User: What is the target, and where does the binder sit?

Expert: It is a DNA topoisomerase IB N-terminal domain-containing protein from Enhygromyxa salina. The site is largely helical, with nonpolar side chains bordered by polar and charged ones. All structures and binding effects here are computed, not measured.

User: Here is the target: MSPKRSRESSHALLLRNDPQLAAACAGLRYVNAEEPGLGRRRHRRGFGYYDESGVHIETAQIKQRINALAIPPAWTNVWICADARGHVQATGYDDRGRKQYTNHSDWVAVRDRAKFPKLD

And the starting 72-residue minibinder: SEDEKIKALFQERKKVFILVIKLLAKYESKEEIREIMEILLEILRKNGGDSPKAKEEYEIVRKDIFEEIDNL

Here is the predicted structure of the unmutated complex.
């Protein structure tokens, strides 16, 4: 193995081989976006959010969490993790039909800092 | 108690970090492992809160983690 590339390879290996452990290191749960979650529906003047049973969400704390995710308005088929500690917080499809992800900020911090150290 | 909950949070995260250290030791130098653990420790520090108990427990975990790396 090349010593210069071990850092990125070993971090990628950790994520690939044990994603639950990798998430746990960041204080997160590794989630599957196919598990039940919250939905977003477009209204004439904005968005409404709905729980797994299709009931409109009125809880201010939940709405505040969702608003902080800044899910792009153009996304369709939006899935929102019911667990605030999920490593992926939302998915959706952009205007080209590509699946997009909103990661938990602690997940991004682990990936960004570990992926791009000062020493390539 | 609240202090017991704080301690439990930090001790559980320490257990996870030790498993990661042992896994990384197969592939990474001690210096690389220290760099990775600094990132994870900073996330733990942020998540654990700013209470005096949380700061105390953080420093215990930090010390223990770097001792674990040194003893590889």
């Amino acid at each position: 193995m090349s010593p210069k590339r071990s850092r990125e390879s070993s971090h990628a290996l950790l994520l690939r081989n044990d994603p639950q452990l990798a998430a746990a290191c960041a204080g997160l749960r590794y989630v599957n976006a196919e598990e039940p979650g919250l939905g977003r529906r477009r209204h004439r003047r904005g968005f409404g959010y709905y729980d797994e049973s299709g009931v409109h969400i009125e809880t201010a704390q939940i709405k505040q969490r969702i608003n902080a995710l800044a899910i792009p308005p153009a996304w369709t088929n939006v899935w929102i993790c019911a667990d605030a500690r999920g490593h992926v917080q939302a998915t959706g499809y952009d205007d080209r039909g590509r699946k997009q992800y909103t990661n938990h900020s602690d997940w991004v911090a682990v990936r960004d800092r570990a992926k791009f150290p000062k020493l390539d | 108690s609240e202090d017991e909950k704080i301690k439990a949070l930090f001790q559980e995260r320490k257990k996870v970090f030790i498993l990661v250290i042992k896994l990384l030791a197969k592939y990474e130098s001690k210096e690389e492992i220290r760099e990775i653990m600094e990132i994870l420790l900073e996330i733990l520090r942020k998540n654990g809160g700013d209470s005096p108990k949380a700061k105390e427990e953080y420093e215990i975990v930090r010390k223990d983690i770097f001792e674990e790396i040194d003893n590889l």

Each step builds on the best so far, the working design. Is binding lost with the binder swap Glu35Tyr?

Expert: Yes, predicted binding declines. Glu35, in helix 2, only grazes target Arg7. The tyrosine variant cannot be placed reliably, so its contacts offer no explanation.

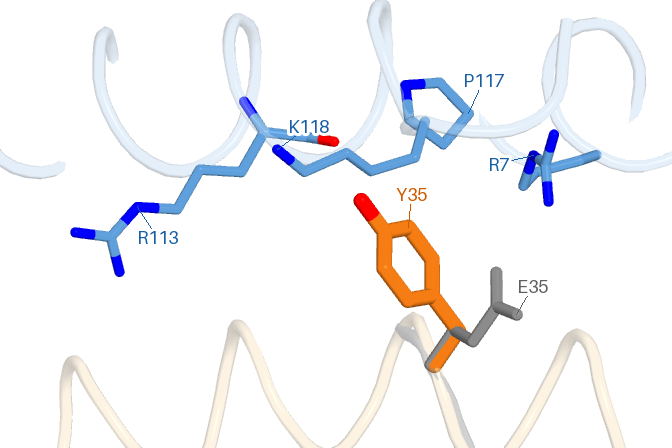
Glu35Tyr is overlaid on the earlier pose, with the old side chain gray, the new one orange, and target residues including Arg7 and Arg113 blue. Only one of the repeated predictions is pictured each time, with dashes for its possible hydrogen bonds; the text follows the consensus of the predictions, so the two can differ.

User: What happens to affinity with Glu28Lys/Glu32Arg?

Expert: Computed affinity falls. Loop residue Glu28 hydrogen-bonds to target Ser10, and Glu32 in helix 2 forms a salt bridge with target Arg7. The variant's pose is uncertain. Charge reversal may bring repulsion, but neither swap is isolated.

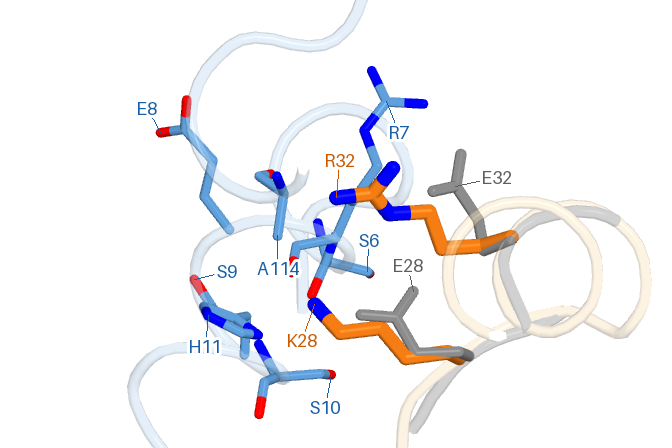
Glu28Lys/Glu32Arg is overlaid on the earlier pose near target Arg7 and Ser10.

User: Is Leu40Phe expected to enhance or reduce affinity?

Expert: It is expected to enhance it, and joins the working design. Leu40 in helix 2 rests against target Cys25. The larger ring also reaches target Val110, probably filling nonpolar space, and binder Arg13 now meets Cys25 too.

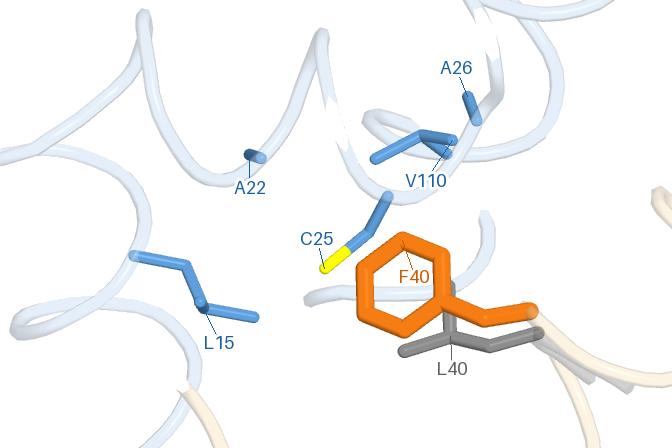
Leu40Phe is shown with target Ala22, Cys25, Ala26 and Val110.

User: Is Gln11Glu/Arg13Ile a stronger or weaker binder than the working design?

Expert: Much weaker, by prediction. Both positions are in helix 1, where Gln11 makes no lasting contact and Arg13 lies against target Cys25. No dependable pose emerges. Losing arginine is the likelier cause, though this pair cannot establish that.

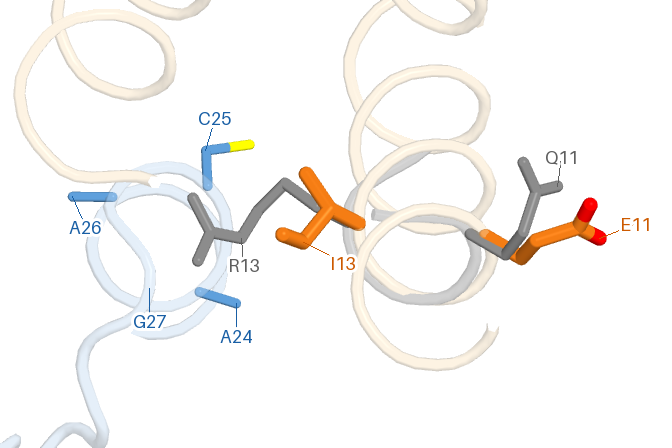
Gln11Glu/Arg13Ile is overlaid on the earlier pose near target Ala24 through Gly27.

User: Is binding lost with Val20Leu?

Expert: No, modelled binding improves, and the swap is kept. Val20 in helix 1 touches target Leu21 and Cys25. Leucine holds these and adds target Leu14, while binder Phe40 gains target Ala22 and Ala26. The longer side chain seems to cover this hydrophobic patch better.

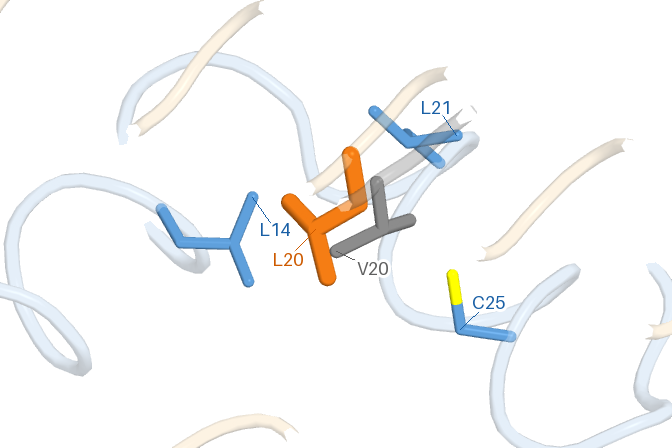
Val20Leu is shown with target Leu14, Leu21 and Cys25.

User: What does Lys46Glu do to affinity?

Expert: Predicted affinity falls. Lys46 in helix 2 just brushes target Asp106, whereas glutamate finds no steady partner. An acid there plausibly turns attraction into repulsion.

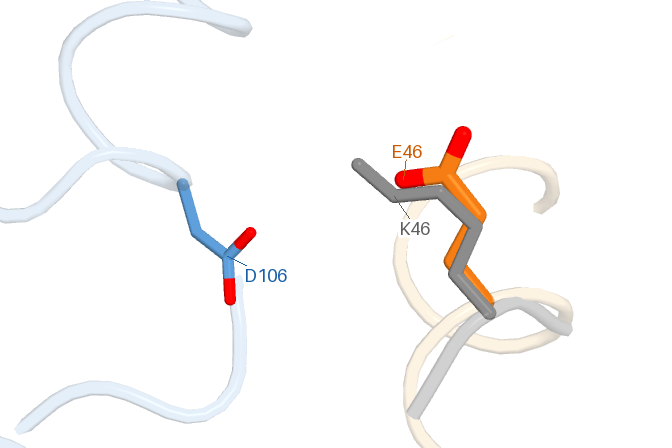
Lys46Glu is shown with target Asp106.

User: Should Arg13Ile alone enhance or reduce affinity?

Expert: It is expected to reduce it sharply. Isoleucine loses arginine's contact with target Cys25, and binder Phe40 parts from target Ala22. In this design, the long arginine may help seat the neighboring interface.

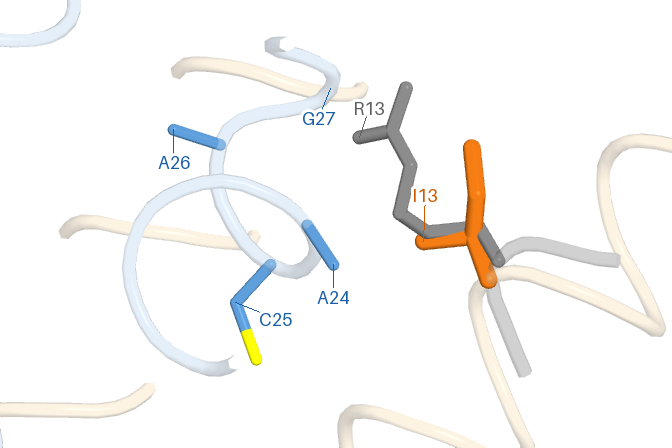
Arg13Ile is shown with target Ala24 through Gly27.

User: Is Arg13Thr/Glu28Trp stronger or weaker?

Expert: Far weaker in the predictions. The short threonine loses target Cys25. Tryptophan lies against target Ser10 and Leu14 but gives up glutamate's hydrogen bond to Ser10. Either loss could contribute.

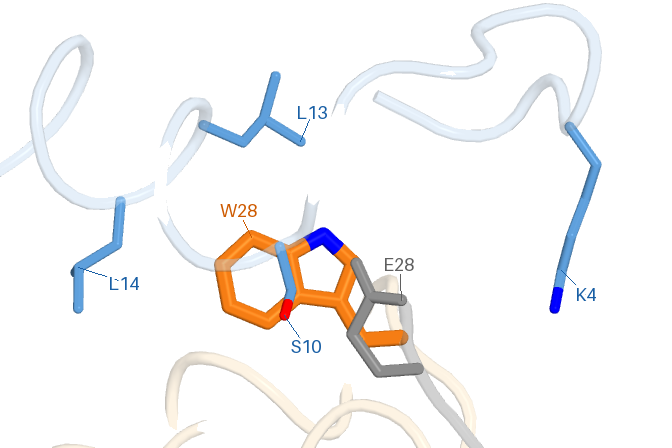
Glu28Trp is shown with target Ser10, Leu13 and Leu14.

User: Is binding lost with Lys5Arg?

Expert: No, predicted binding is preserved. Neither side chain at this helix 1 position holds a target contact, and the charge is unchanged. The working design retains lysine.

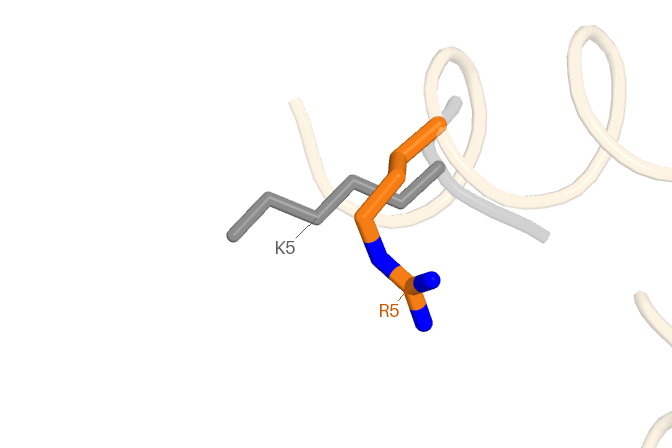
Lys5Arg is shown with no target residue close enough to draw.

User: What happens to affinity with Leu20Phe/Met37Phe?

Expert: Computed affinity rises, and both swaps carry forward. Phe20 keeps leucine's contacts with target Leu14, Leu21 and Cys25 and adds Ala22. In helix 2, Met37 has no steady partner, while Phe37 skims target Cys25.

The binder also shifts: its Leu23 meets target Asp18, its Glu35 forms a salt bridge with target Arg113, and its Ile39 reaches target Val110. Broader packing and the new seating may both help, but neither swap can be credited alone.

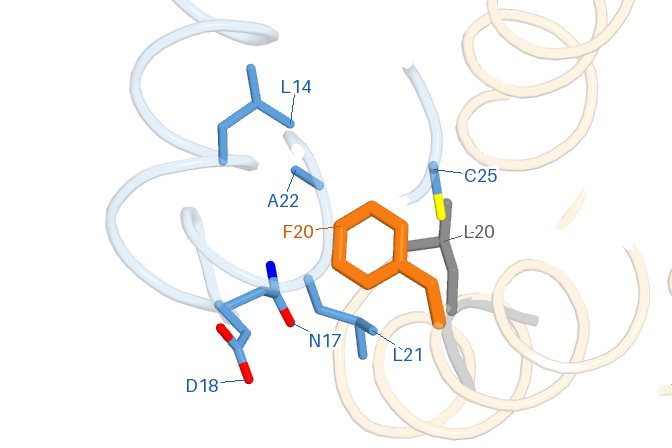
Leu20Phe is shown with target Leu14, Leu21, Ala22 and Cys25.

User: Is Phe20Lys expected to be enhancing or reducing?

Expert: It is expected to reduce affinity. Lysine still touches target Leu21, Ala22 and Cys25, and trades packing against Leu14 for a hydrogen bond to its backbone. Binder Tyr27 gains target Arg16, while binder Leu23 loses target Asp18. Placing a charge in a nonpolar patch probably costs more than the hydrogen bond repays.

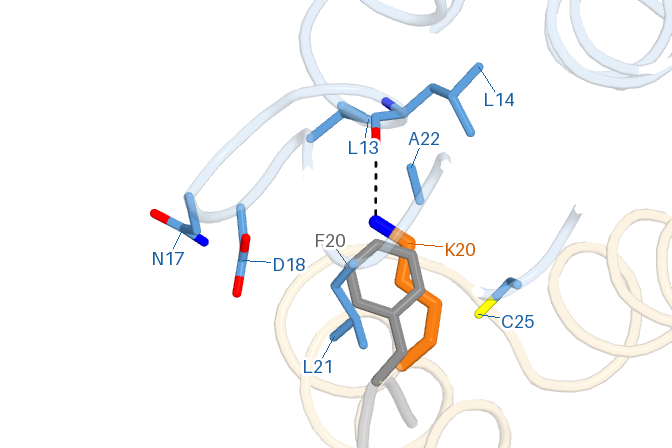
Phe20Lys is shown with target Leu14, Asp18, Leu21 and Cys25.

User: Does Leu23Glu/Phe40Leu bind more strongly or more weakly?

Expert: More weakly, as modelled. Leu23 in helix 1 rests on target Asn17 and Asp18, and glutamate holds neither, perhaps repelled by the aspartate. Leu40 keeps target Cys25 and Ala26 but loses Ala22 and Val110. Both swaps shed contacts, so their shares are unclear.

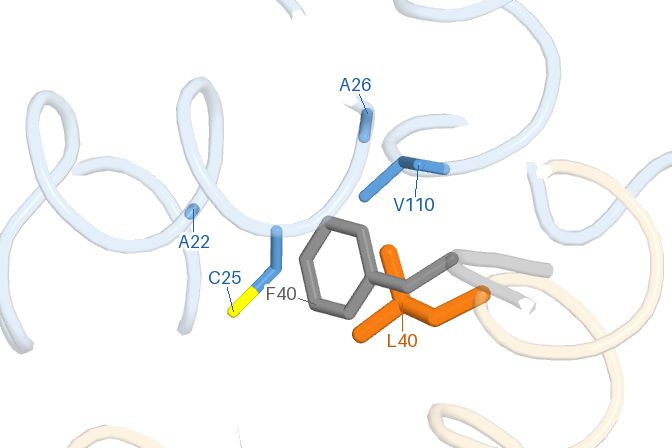
Phe40Leu is shown with target Ala22, Cys25, Ala26 and Val110.

User: Is binding lost with Glu12Gln/Glu68Tyr?

Expert: No, it is predicted to be preserved. These positions, in helices 1 and 3, do not engage the target before or after. Neither swap is kept.

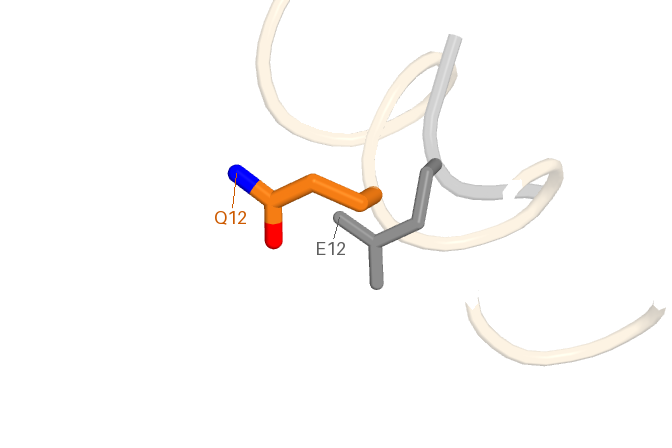
Glu12Gln is shown with no target residue within drawing range.

User: How does affinity respond to Glu32Leu/Glu35Asp?

Expert: Computed affinity holds steady. Both glutamates form salt bridges with target Arg113. Leu32 instead leans on target Pro117, and the shorter Asp35 scarcely reaches Arg113. The bridges may contribute little, or new packing may compensate. The glutamates stay.

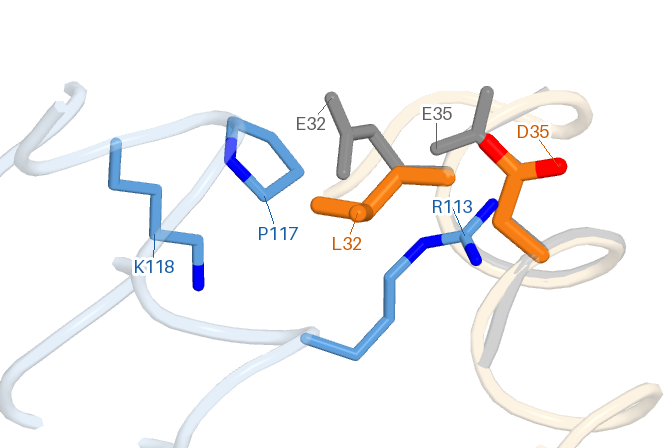
Glu32Leu/Glu35Asp is shown near target Arg113 and Pro117, with the old binder overlaid on the new pose.

User: Should Leu19Asp enhance or reduce affinity?

Expert: It is expected to do neither. Both side chains touch target Leu21 from helix 1, suggesting an edge position that tolerates charge. Leucine remains.

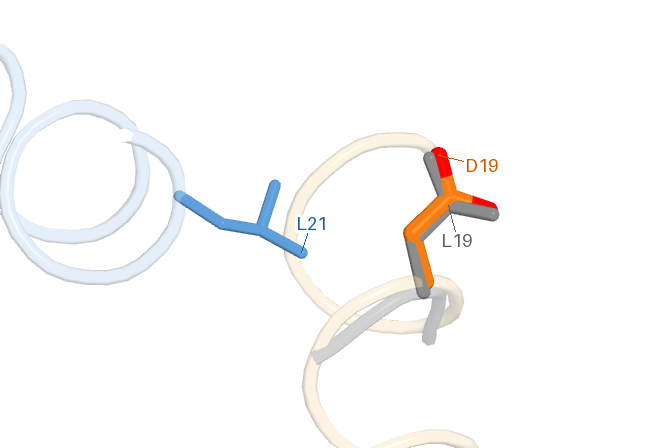
Leu19Asp is shown with target Leu21.

User: Is Glu32Tyr stronger or weaker than the working design?

Expert: Neither: it is predicted to be about on par, and is not adopted. Tyrosine exchanges the salt bridge to target Arg113 for packing and a hydrogen bond with target Ser10. Binder Glu42 replaces Glu35 in pairing with Arg113, and binder Ile36 gains target Ala114. These trades may cancel out.

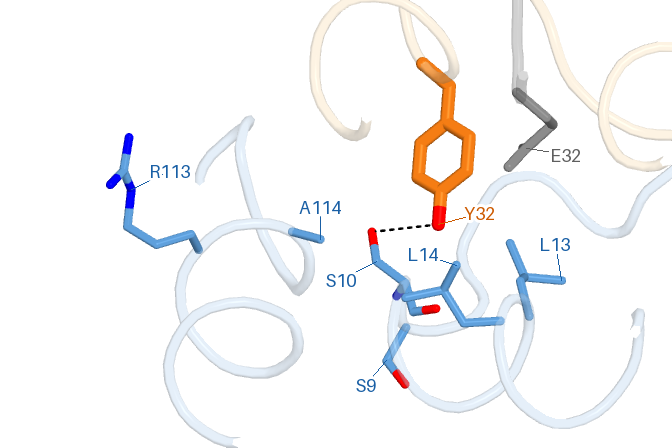
Glu32Tyr is shown with target Ser10, Arg113 and Ala114.

User: Is binding lost with Lys5Arg/Arg13Ile?

Expert: No, modelled binding is preserved, and the working design is unchanged. Position 5 still has no steady partner, but Ile13 now touches target Cys25, as arginine does. Arg13Ile is very costly before Leu20Phe/Met37Phe, so the added rings or shifted pose may make arginine dispensable.

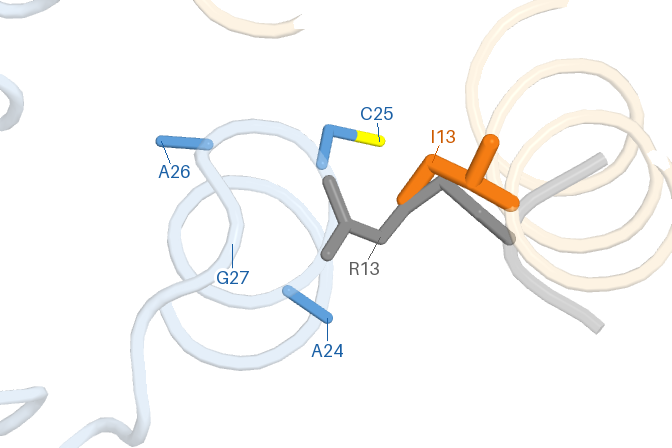
Arg13Ile is shown beside target Ala24, Cys25, Ala26 and Gly27.

User: Which design is best overall?

Expert: The one carrying Val20Phe/Met37Phe/Leu40Phe. It is predicted to bind far better than the start, with a confidently modelled interface.

Its sequence is: SEDEKIKALFQERKKVFILFIKLLAKYESKEEIREIFEIFLEILRKNGGDSPKAKEEYEIVRKDIFEEIDNL

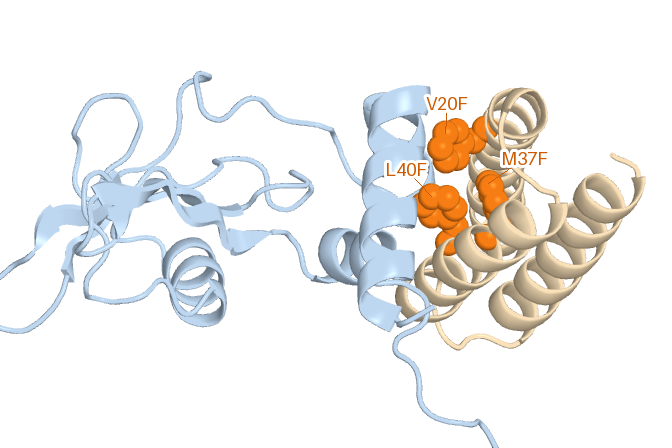
The final complex shows the target in pale blue and the binder in pale orange, with Val20Phe/Met37Phe/Leu40Phe as orange spheres.

User: What does this target want from a binder?

Expert: The predictions favor large hydrophobic side chains around target Cys25. Binder Phe20 covers it along with target Leu14, Leu21 and Ala22, while binder Phe40 extends to target Ala26 and Val110. Binder Val16, Phe17, Leu23, Ile39 and Ile43 add surrounding packing, and the separate value of binder Phe37 is unknown.

At the rim, the favored design matches charges: binder Lys46 with target Asp106, and binder Glu28 with target Arg16. Binder Glu32 and Glu35 pair with target Arg113, though in the final design they tolerate the replacements tried, as does binder Leu19.

For the binder, the predictions argue against lysine at 20, glutamate at 46 and leucine in place of Phe40. Evidence against glutamate at 23 or replacing Glu28 comes only from paired swaps. Keeping Arg13 is the safer choice, since isoleucine is tolerated there only once the aromatic side chains are all in place.